The starting design was a 91-residue helical minibinder, set against a PAP2 family protein from Alcanivoracaceae mainly by its third and fourth helices.

Target sequence: MLIQAGDFISSNARYVAHAHAAAHKDIDGTLQLILANHAGRWTKAWLKDEVQRGRPDGTDQRSFPSGHTMKASVPAWYVTERYGWREGWPYHVGAAVAGAARVEQKRHYAEDVIGTHLLAWGVTRLVTGRDGAPPPVGVTVERGVRLHFFGAF

Starting binder sequence: VIKIEKTDYSEYKKIIKKEFKKMSGKSRKIAQKVKKDVKKKVKNSKKKNPSSTLDLIMPILQIFLKYKKYVKDDEDLEEVIILNIQLLAIL

Co-folded model of the target and the binder:
């Protein structure tokens, strides 16, 4: 039950968030969510190769970060950062379920899950615009695609 | 929020066209089917209940779930579908 729920959430959370952005008619937000999901996947893959933490079940050295948690956590932080906590909190419950399922499977430690959720926050915050301001790193469609940086945090 | 009405969708359409050109003929047919489904659901939504943001989440999610099996390993098709859904939700 928990494992099936976690798998469902991990595989579908991004689609729920995209439907959410479409319901807001938020073109810039949709592009930012696409970028956030890509950034999450890249960051996860890179850190798995660099950290090489052994899993609780002993199968490999790819414990941190949690891929399932990242898939659920990026949409959760996107909705929260872009649309506020009132709309975002159900996504964080979903991320907690996805993470808990992985800990029960012995695929990740609890600290992997917590750390991944915080990592997703950092990644998402980098590419998500808030309160009408452009994101620190991102693309806009107003006058063509433009990559821009707003220095350090 | 207000800025969206001033957006010339030509750049957004350019992005969609670029991604569409990357696709195989099979994937293009799937994207065309998605476009038809989105137009139908948006039209039906306007007719029945024009106001609630949350009322649009479920119909749009149903489209993603319907075509999920086709996009599982096709990131380009997934992005084209996402962009088409967003464009049609605005119209």
């Amino acid at each position: 039950m928990l494992i099936q729920a976690g798998d469902f959430i991990s595989s579908n959370a991004r689609y729920v968030a995209h439907a959410h952005a479409a319901a807001h008619k938020d073109i810039d937000g949709t592009l930012q969510l696409i970028l956030a999901n890509h950034a999450g996947r890249w960051t996860k893959a890179w850190l798995k190769d660099e950290v090489q933490r052994g899993r609780p079940d002993g199968t490999d050295q790819r414990s941190f970060p949690s891929g399932h948690t990242m898939k659920a956590s990026v949409p959760a932080w996107y909705v929260t950062e872009r649309y506020g906590w009132r709309e975002g909190w159900p996504y964080h419950v979903g991320a907690a379920v996805a993470g808990a399922a992985r800990v029960e499977q012995k695929r990740h430690y609890a600290e992997d899950v917590i750390g991944t959720h915080l990592l997703a926050w950092g990644v998402t915050r980098l590419v998500t615009g808030r309160d009408g301001a452009p994101p620190p790193v991102g693309v806009t469609v107003e006058r063509g695609v433009r990559l821009h940086f707003f220095g350090a945090f | 929020v207000i800025k969206i009405e001033k957006t010339d969708y030509s750049e957004y359409k350019k992005i969609i066209k670029k991604e569409f050109k990357k696709m195989s003929g099979k994937s293009r047919k799937i994207a065309q089917k998605v476009k038809k489904d989105v137009k139908k659901k948006v039209k039906n939504s306007k007719k029945k209940n024009p106001s609630s943001t949350l009322d649009l989440i479920m119909p749009i999610l149903q489209i993603f779930l319907k075509y999920k099996k086709y996009v599982k390993d096709d990131e380009d098709l997934e992005e084209v579908i996402i962009l088409n859904i967003q464009l049609l939700a605005i119209l």

Along the binder's third helix, Thr53, Leu56, Ile57, Ile60, Leu61 and Phe64 covered an alanine-rich target helix from Tyr15 to His24, and Lys68 hydrogen-bonded to the target's Ser11 and Asn12. The fourth helix brought Glu75 and Glu78 to the target's Arg41 and Arg14, Ile82 and Leu83 to its Ile34, and Gln86 and Ile90 to the turn around its Lys25 and Ile27. The first helix touched the target's Ile27 and Val145. All structures here were computed, and every statement about binding comes from a prediction of interface quality, with nothing measured.

Round 1, E79S/I85F, was predicted to bind far worse than the starting design. The binder's Glu79 had hydrogen-bonded to the target's His38, while Ile85 had only grazed the target's Ala22. Serine has a shorter reach and phenylalanine needs more room, but the variant could not be placed reliably, so neither explanation could be checked.

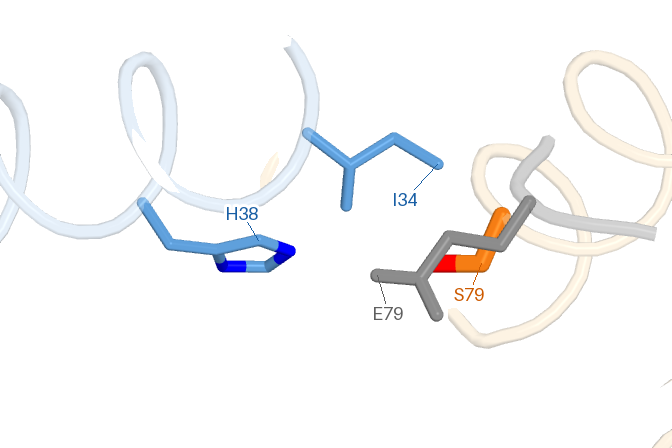
E79S is shown near the target's Ile34 and His38, with the old side chain gray, the new one orange and target residues blue. The close-ups each come from a single predicted structure, whose polar contacts are dashed; some don't hold up in repeat predictions, and the text doesn't count them.

In round 2, E78Q/E79M was predicted to impair binding. The binder's Glu78 had formed a salt bridge with the target's Arg14 and had both hydrogen-bonded to and rested against its Tyr15. Glutamine keeps the shape but gives up the charge, and methionine is a poor substitute for Glu79 as a hydrogen-bond partner. With no trustworthy pose, these remained possible causes only.

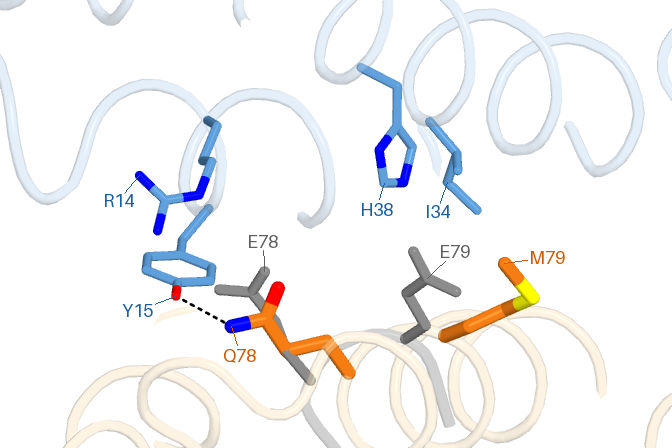
E78Q/E79M is shown with the target's Arg14, Tyr15, Ile34 and His38.

Round 3 brought Y12L/I57V, which was predicted to destabilize the complex. The binder's Tyr12 had lain against the target's Ile27, and Ile57 against its Ala19 and His20. Both replacements were smaller and may have left those surfaces less well covered, although the new arrangement was too uncertain to tell.

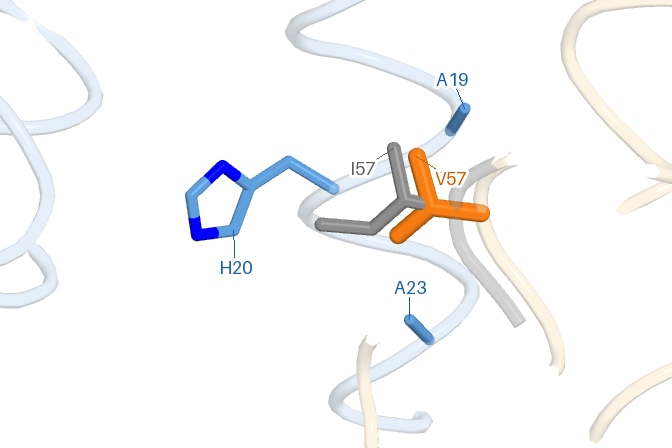
I57V is shown beside the target's Ala19, His20 and Ala23.

I4K/E78R, in round 4, was predicted to bind worse. The binder's Ile4 had no consistent partner, whereas arginine at 78 put a positive charge where glutamate had paired with the target's Arg14. No dependable pose emerged. Together with round 2, this suggested a preference for an acid at 78, though neither round changed that position alone.

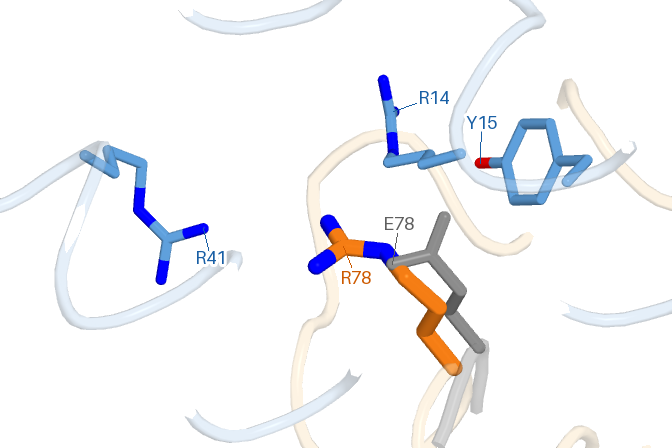
E78R is shown with the target's Arg14, Tyr15 and Arg41.

Round 5, E11A/Q86K, was predicted to impair binding. The binder's Glu11 had only skimmed the target near Glu142, but Gln86 had fitted against target residues Lys25 to Ile27 and hydrogen-bonded to Thr30. An amide can both donate and accept hydrogen bonds, while lysine only donates and is costly to bury. That may have mattered, but the variant's position was unresolved.

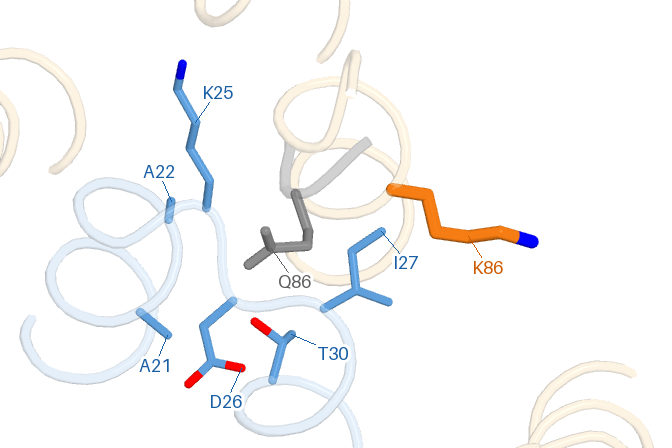
Q86K is shown among the target's Ala22, Lys25, Asp26, Ile27 and Thr30.

In round 6, I15L/E75D was predicted to bind better. The binder's Leu15 met the target's Val145, as isoleucine had. Asp75 kept the salt bridge to the target's Arg41 but gave up Glu75's contacts with His38, and the binder's Glu79 also lost its hydrogen bond to that histidine. These contacts did not explain the gain, but they suggested that His38 was a dispensable partner. Both replacements were carried forward in the new running best.

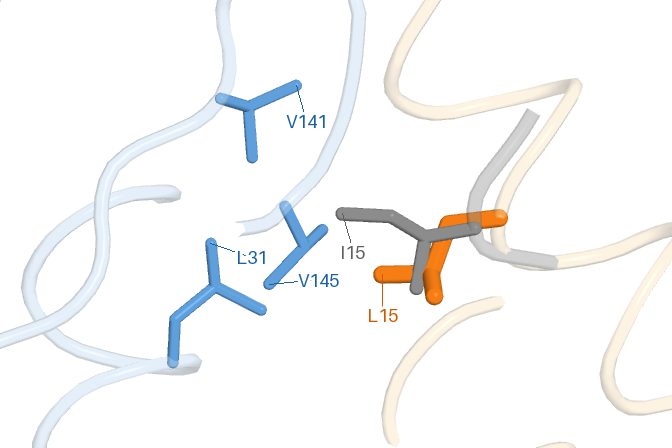
I15L is shown near the target's Leu31, Val141 and Val145.

Round 7, I2W/K68H, was predicted to destabilize the complex severely relative to that design. The binder's Ile2 had just brushed target residues Thr140 to Glu142. Lys68 had reached the target's Ser11, Asn12 and Tyr15, which a shorter, mostly neutral histidine might not manage. The bulky tryptophan could also have been responsible, as no reliable pose was found.

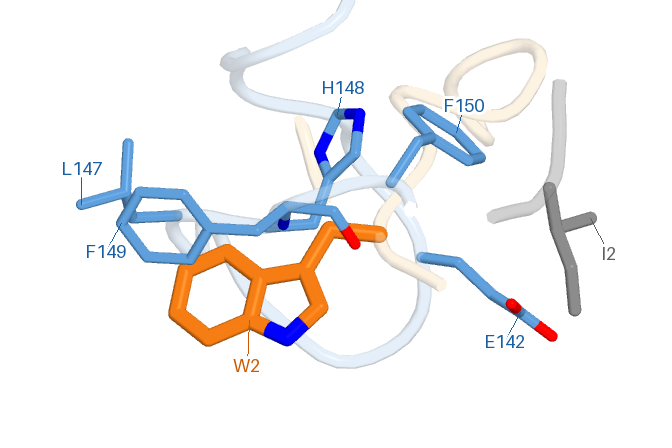
I2W is shown on the earlier design's pose, near the target's Glu142, His148, Phe149 and Phe150.

V1M/E11I followed in round 8 and was predicted to bind worse. The binder's Val1 had rested on the target's Phe150, whereas Met1 only glanced off Thr140. Ile11 gained contact with the target's Arg143, and the binder's Glu79 met Ile34 and recovered its bond to His38. Isoleucine offers an arginine no polar partner, which may have counted against it, but the cause was not isolated.

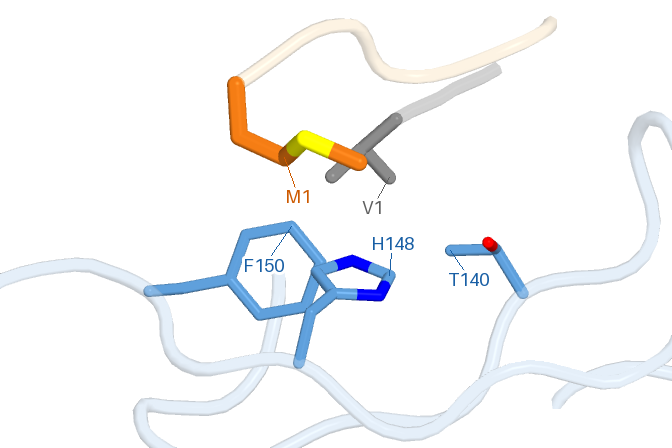
V1M is shown with the old binder laid onto the new pose, near the target's Thr140, His148 and Phe150.

In round 9, F64I/I82H was predicted to impair binding. At binder position 64, isoleucine kept the target's Tyr15 but exchanged His18 for Ala19. His82 also left the target's His18, lying against Thr30 and Ile34. The binder shifted and made contacts elsewhere, but its Glu78 parted from the target's Tyr15 and its Lys68 from Ser11. Losing an aromatic ring and putting a polar one beside Ile34 could each have disturbed the fit.

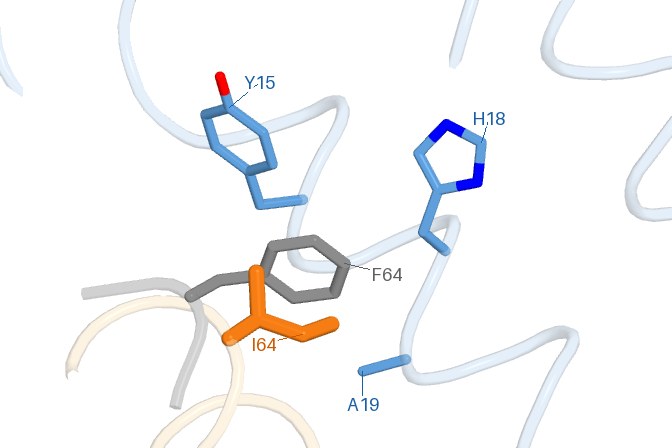
F64I is shown with the target's Tyr15, His18 and Ala19.

Round 10, D75N/L83F, was predicted to bind far worse. Neutral Asn75 held no lasting contact where the binder's aspartate had paired with the target's Arg41. Phe83 kept the target's Ile34 and added Leu31, but the pose moved, and the binder's Lys68 and Gln86 lost hydrogen bonds to the target's Ser11 and Ala21 backbone. The missing charge, the larger side chain or both may have been to blame.

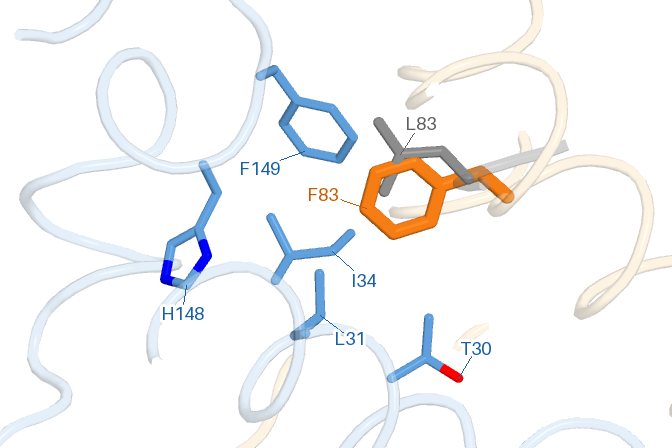
L83F is shown near the target's Thr30, Leu31 and Ile34.

K3W/Y12M, in round 11, was predicted to destabilize the complex. The binder's Lys3 had no regular partner, while Trp3 spread across the target's Pro134, Gly138 to Thr140 and His148. Met12 kept the target's Ile27 and added Leu31 and Val141. The binder's Thr7 and Asp8 gained hydrogen bonds, although Gln86 lost its bond to the target's Ala21 backbone. The broader contact left the outcome unexplained, a reminder that touching more of a target need not help.

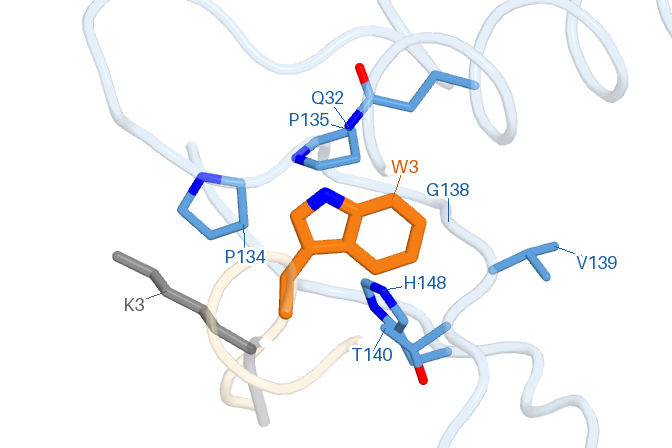
K3W is shown with the old binder laid onto the new pose, near the target's Pro134, Val139, Thr140 and His148.

Round 12 introduced F64Y/A89Q, which was predicted to bind worse. The binder's Tyr64 kept the target's Tyr15 and His18 and added Ala19, while Gln89 stayed on the target's Ala22 and hydrogen-bonded to its backbone. The binder's Glu79 regained His38, but Lys68 and Gln86 lost their bonds to the target's Ser11 and Ala21. The larger side chains may have nudged their neighbors out of place.

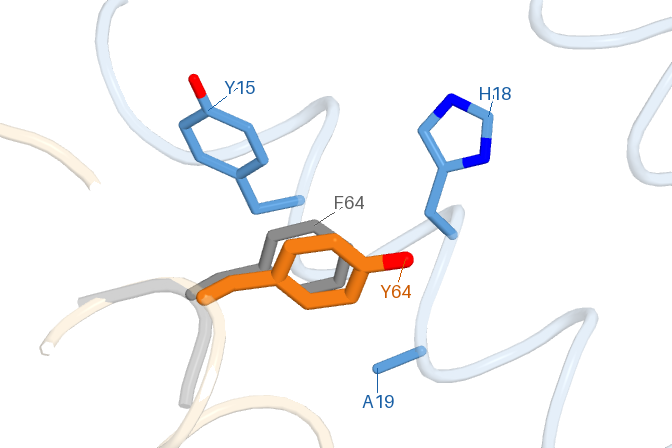
F64Y is shown with the target's Tyr15, His18 and Ala19.

In round 13, T53I/I60Y was predicted to leave binding about the same, and the running best stayed. The binder's Ile53 made only faint contact where threonine had rested on the target's Ala23. Tyr60 covered the target's Ala22 as well as Ala19, while the binder's Leu56 lost Ala23 and Lys68 lost Ser11. Gains and losses may have balanced, with the small alanines leaving room for a ring.

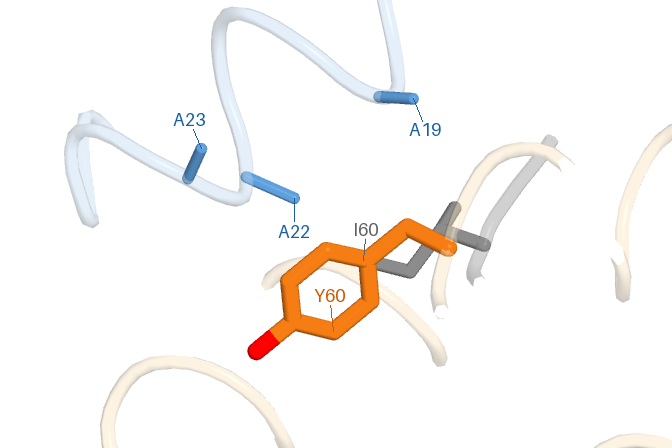
I60Y is shown beside the target's Ala19, Ala22 and Ala23.

I82F/A89V, in round 14, was predicted to impair binding. The binder's Ile82 had sat against the target's His18 and Ile34, but Phe82 found no stable contact. Val89 left the target's Ala22 and scarcely reached Lys25. The pose shifted, moving the binder's Tyr12 from the target's Ile27 to Val139 and separating Phe64 from Tyr15. As in round 9, a ring at 82 accompanied a displaced binder, suggesting that the site suited an aliphatic side chain.

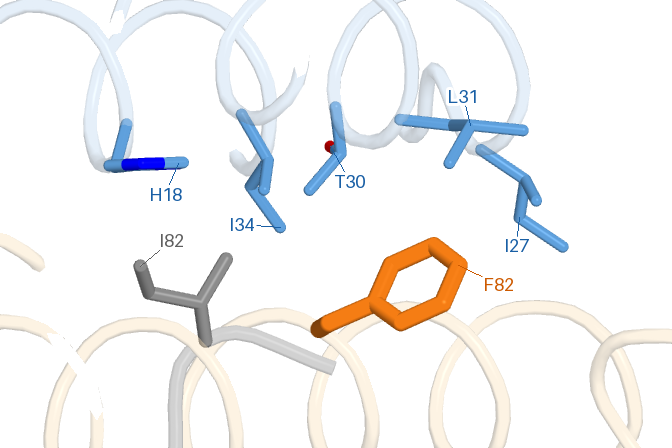
I82F is shown near the target's His18, Thr30, Leu31 and Ile34.

Round 15, V1Y/K68N, was predicted to bind far worse, and its placement was uncertain. Tyrosine added bulk where the binder's Val1 had met the target's Phe150. Asparagine, like histidine earlier, lacked the length and charge of Lys68 at the target's Ser11, Asn12 and Tyr15. Both results pointed toward lysine, though each variant also carried a new aromatic residue near the N-terminus.

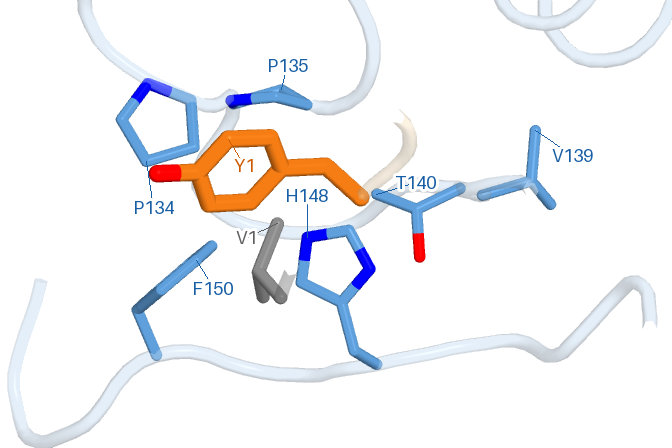
V1Y is shown on the earlier design's pose, near the target's Pro134, Thr140, His148 and Phe150.

In round 16, V1M/I90M was predicted to stabilize the complex greatly, and it became the running best. The binder's Met1 lay on the target's Pro134 instead of Phe150, and Met90 kept isoleucine's contacts with Lys25 and Ile27. The binder's Thr7 settled against the target's Ile27 and hydrogen-bonded to Asp28, while Tyr9, Leu61 and Phe64 lost contact with the target's Ile27, Tyr15 and His18, respectively. Flexible Met90 may have eased a better fit around Ile27. However, V1M had been part of a predicted loss in round 8 and I90M was never tried alone, so neither could take sole credit.

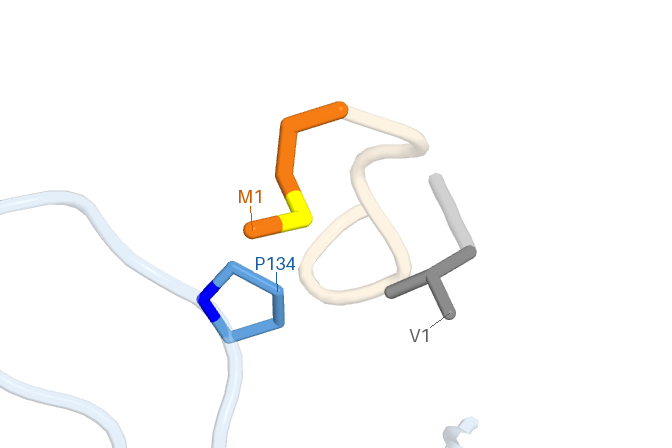
V1M is shown with the old binder laid onto the new pose, beside the target's Pro134.

That design, V1M/I15L/E75D/I90M relative to the start, was the best overall. It had a confidently modelled interface and was predicted to bind far better than the starting design.

Final binder sequence: MIKIEKTDYSEYKKLIKKEFKKMSGKSRKIAQKVKKDVKKKVKNSKKKNPSSTLDLIMPILQIFLKYKKYVKDDDDLEEVIILNIQLLAML

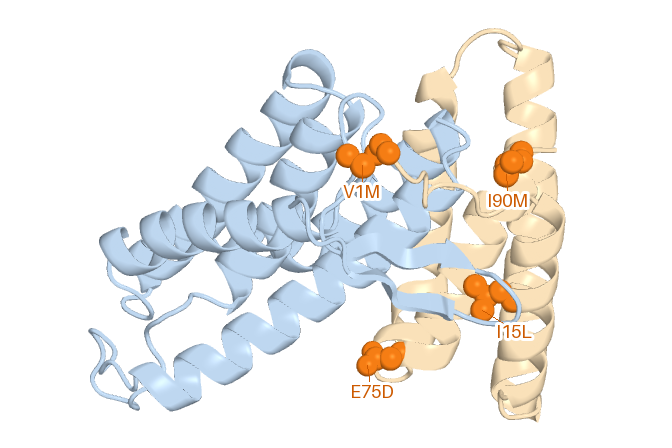
The final complex is shown with the target pale blue, the binder pale orange and side chains that differ from the start as orange spheres.

The predictions favored a nonpolar core bordered by specific polar partners, although paired replacements made each single-position lesson an inference. The core used aliphatic side chains at binder positions 56, 57, 60 and 61 over the target's alanine-rich helix, Phe64 on its Tyr15, and Ile82 and Leu83 on its Ile34, with a small Ala89 at its Ala22. Tyr12 and Met90 met the target's Ile27, and Leu15 met its Val141 and Val145. The N-terminal loop added Met1 and Ile4 near the target's Pro134, and Thr7 at its Asp28.

On the polar side, the predictions favored acids at binder positions 75 and 78 for the target's Arg41 and Arg14, a long lysine at 68 for its Asn12, and glutamine at 86 for its Thr30 and Asp26 backbone. A bond to the target's His38 appeared unnecessary, and a ring at binder position 60 was tolerated. The changes to avoid, on these predictions, were neutralizing or reversing the acids at 75 and 78, shortening Lys68, charging position 86, replacing Tyr12 or Phe64, enlarging Ala89, and putting rings at 82, 83 or the first three positions.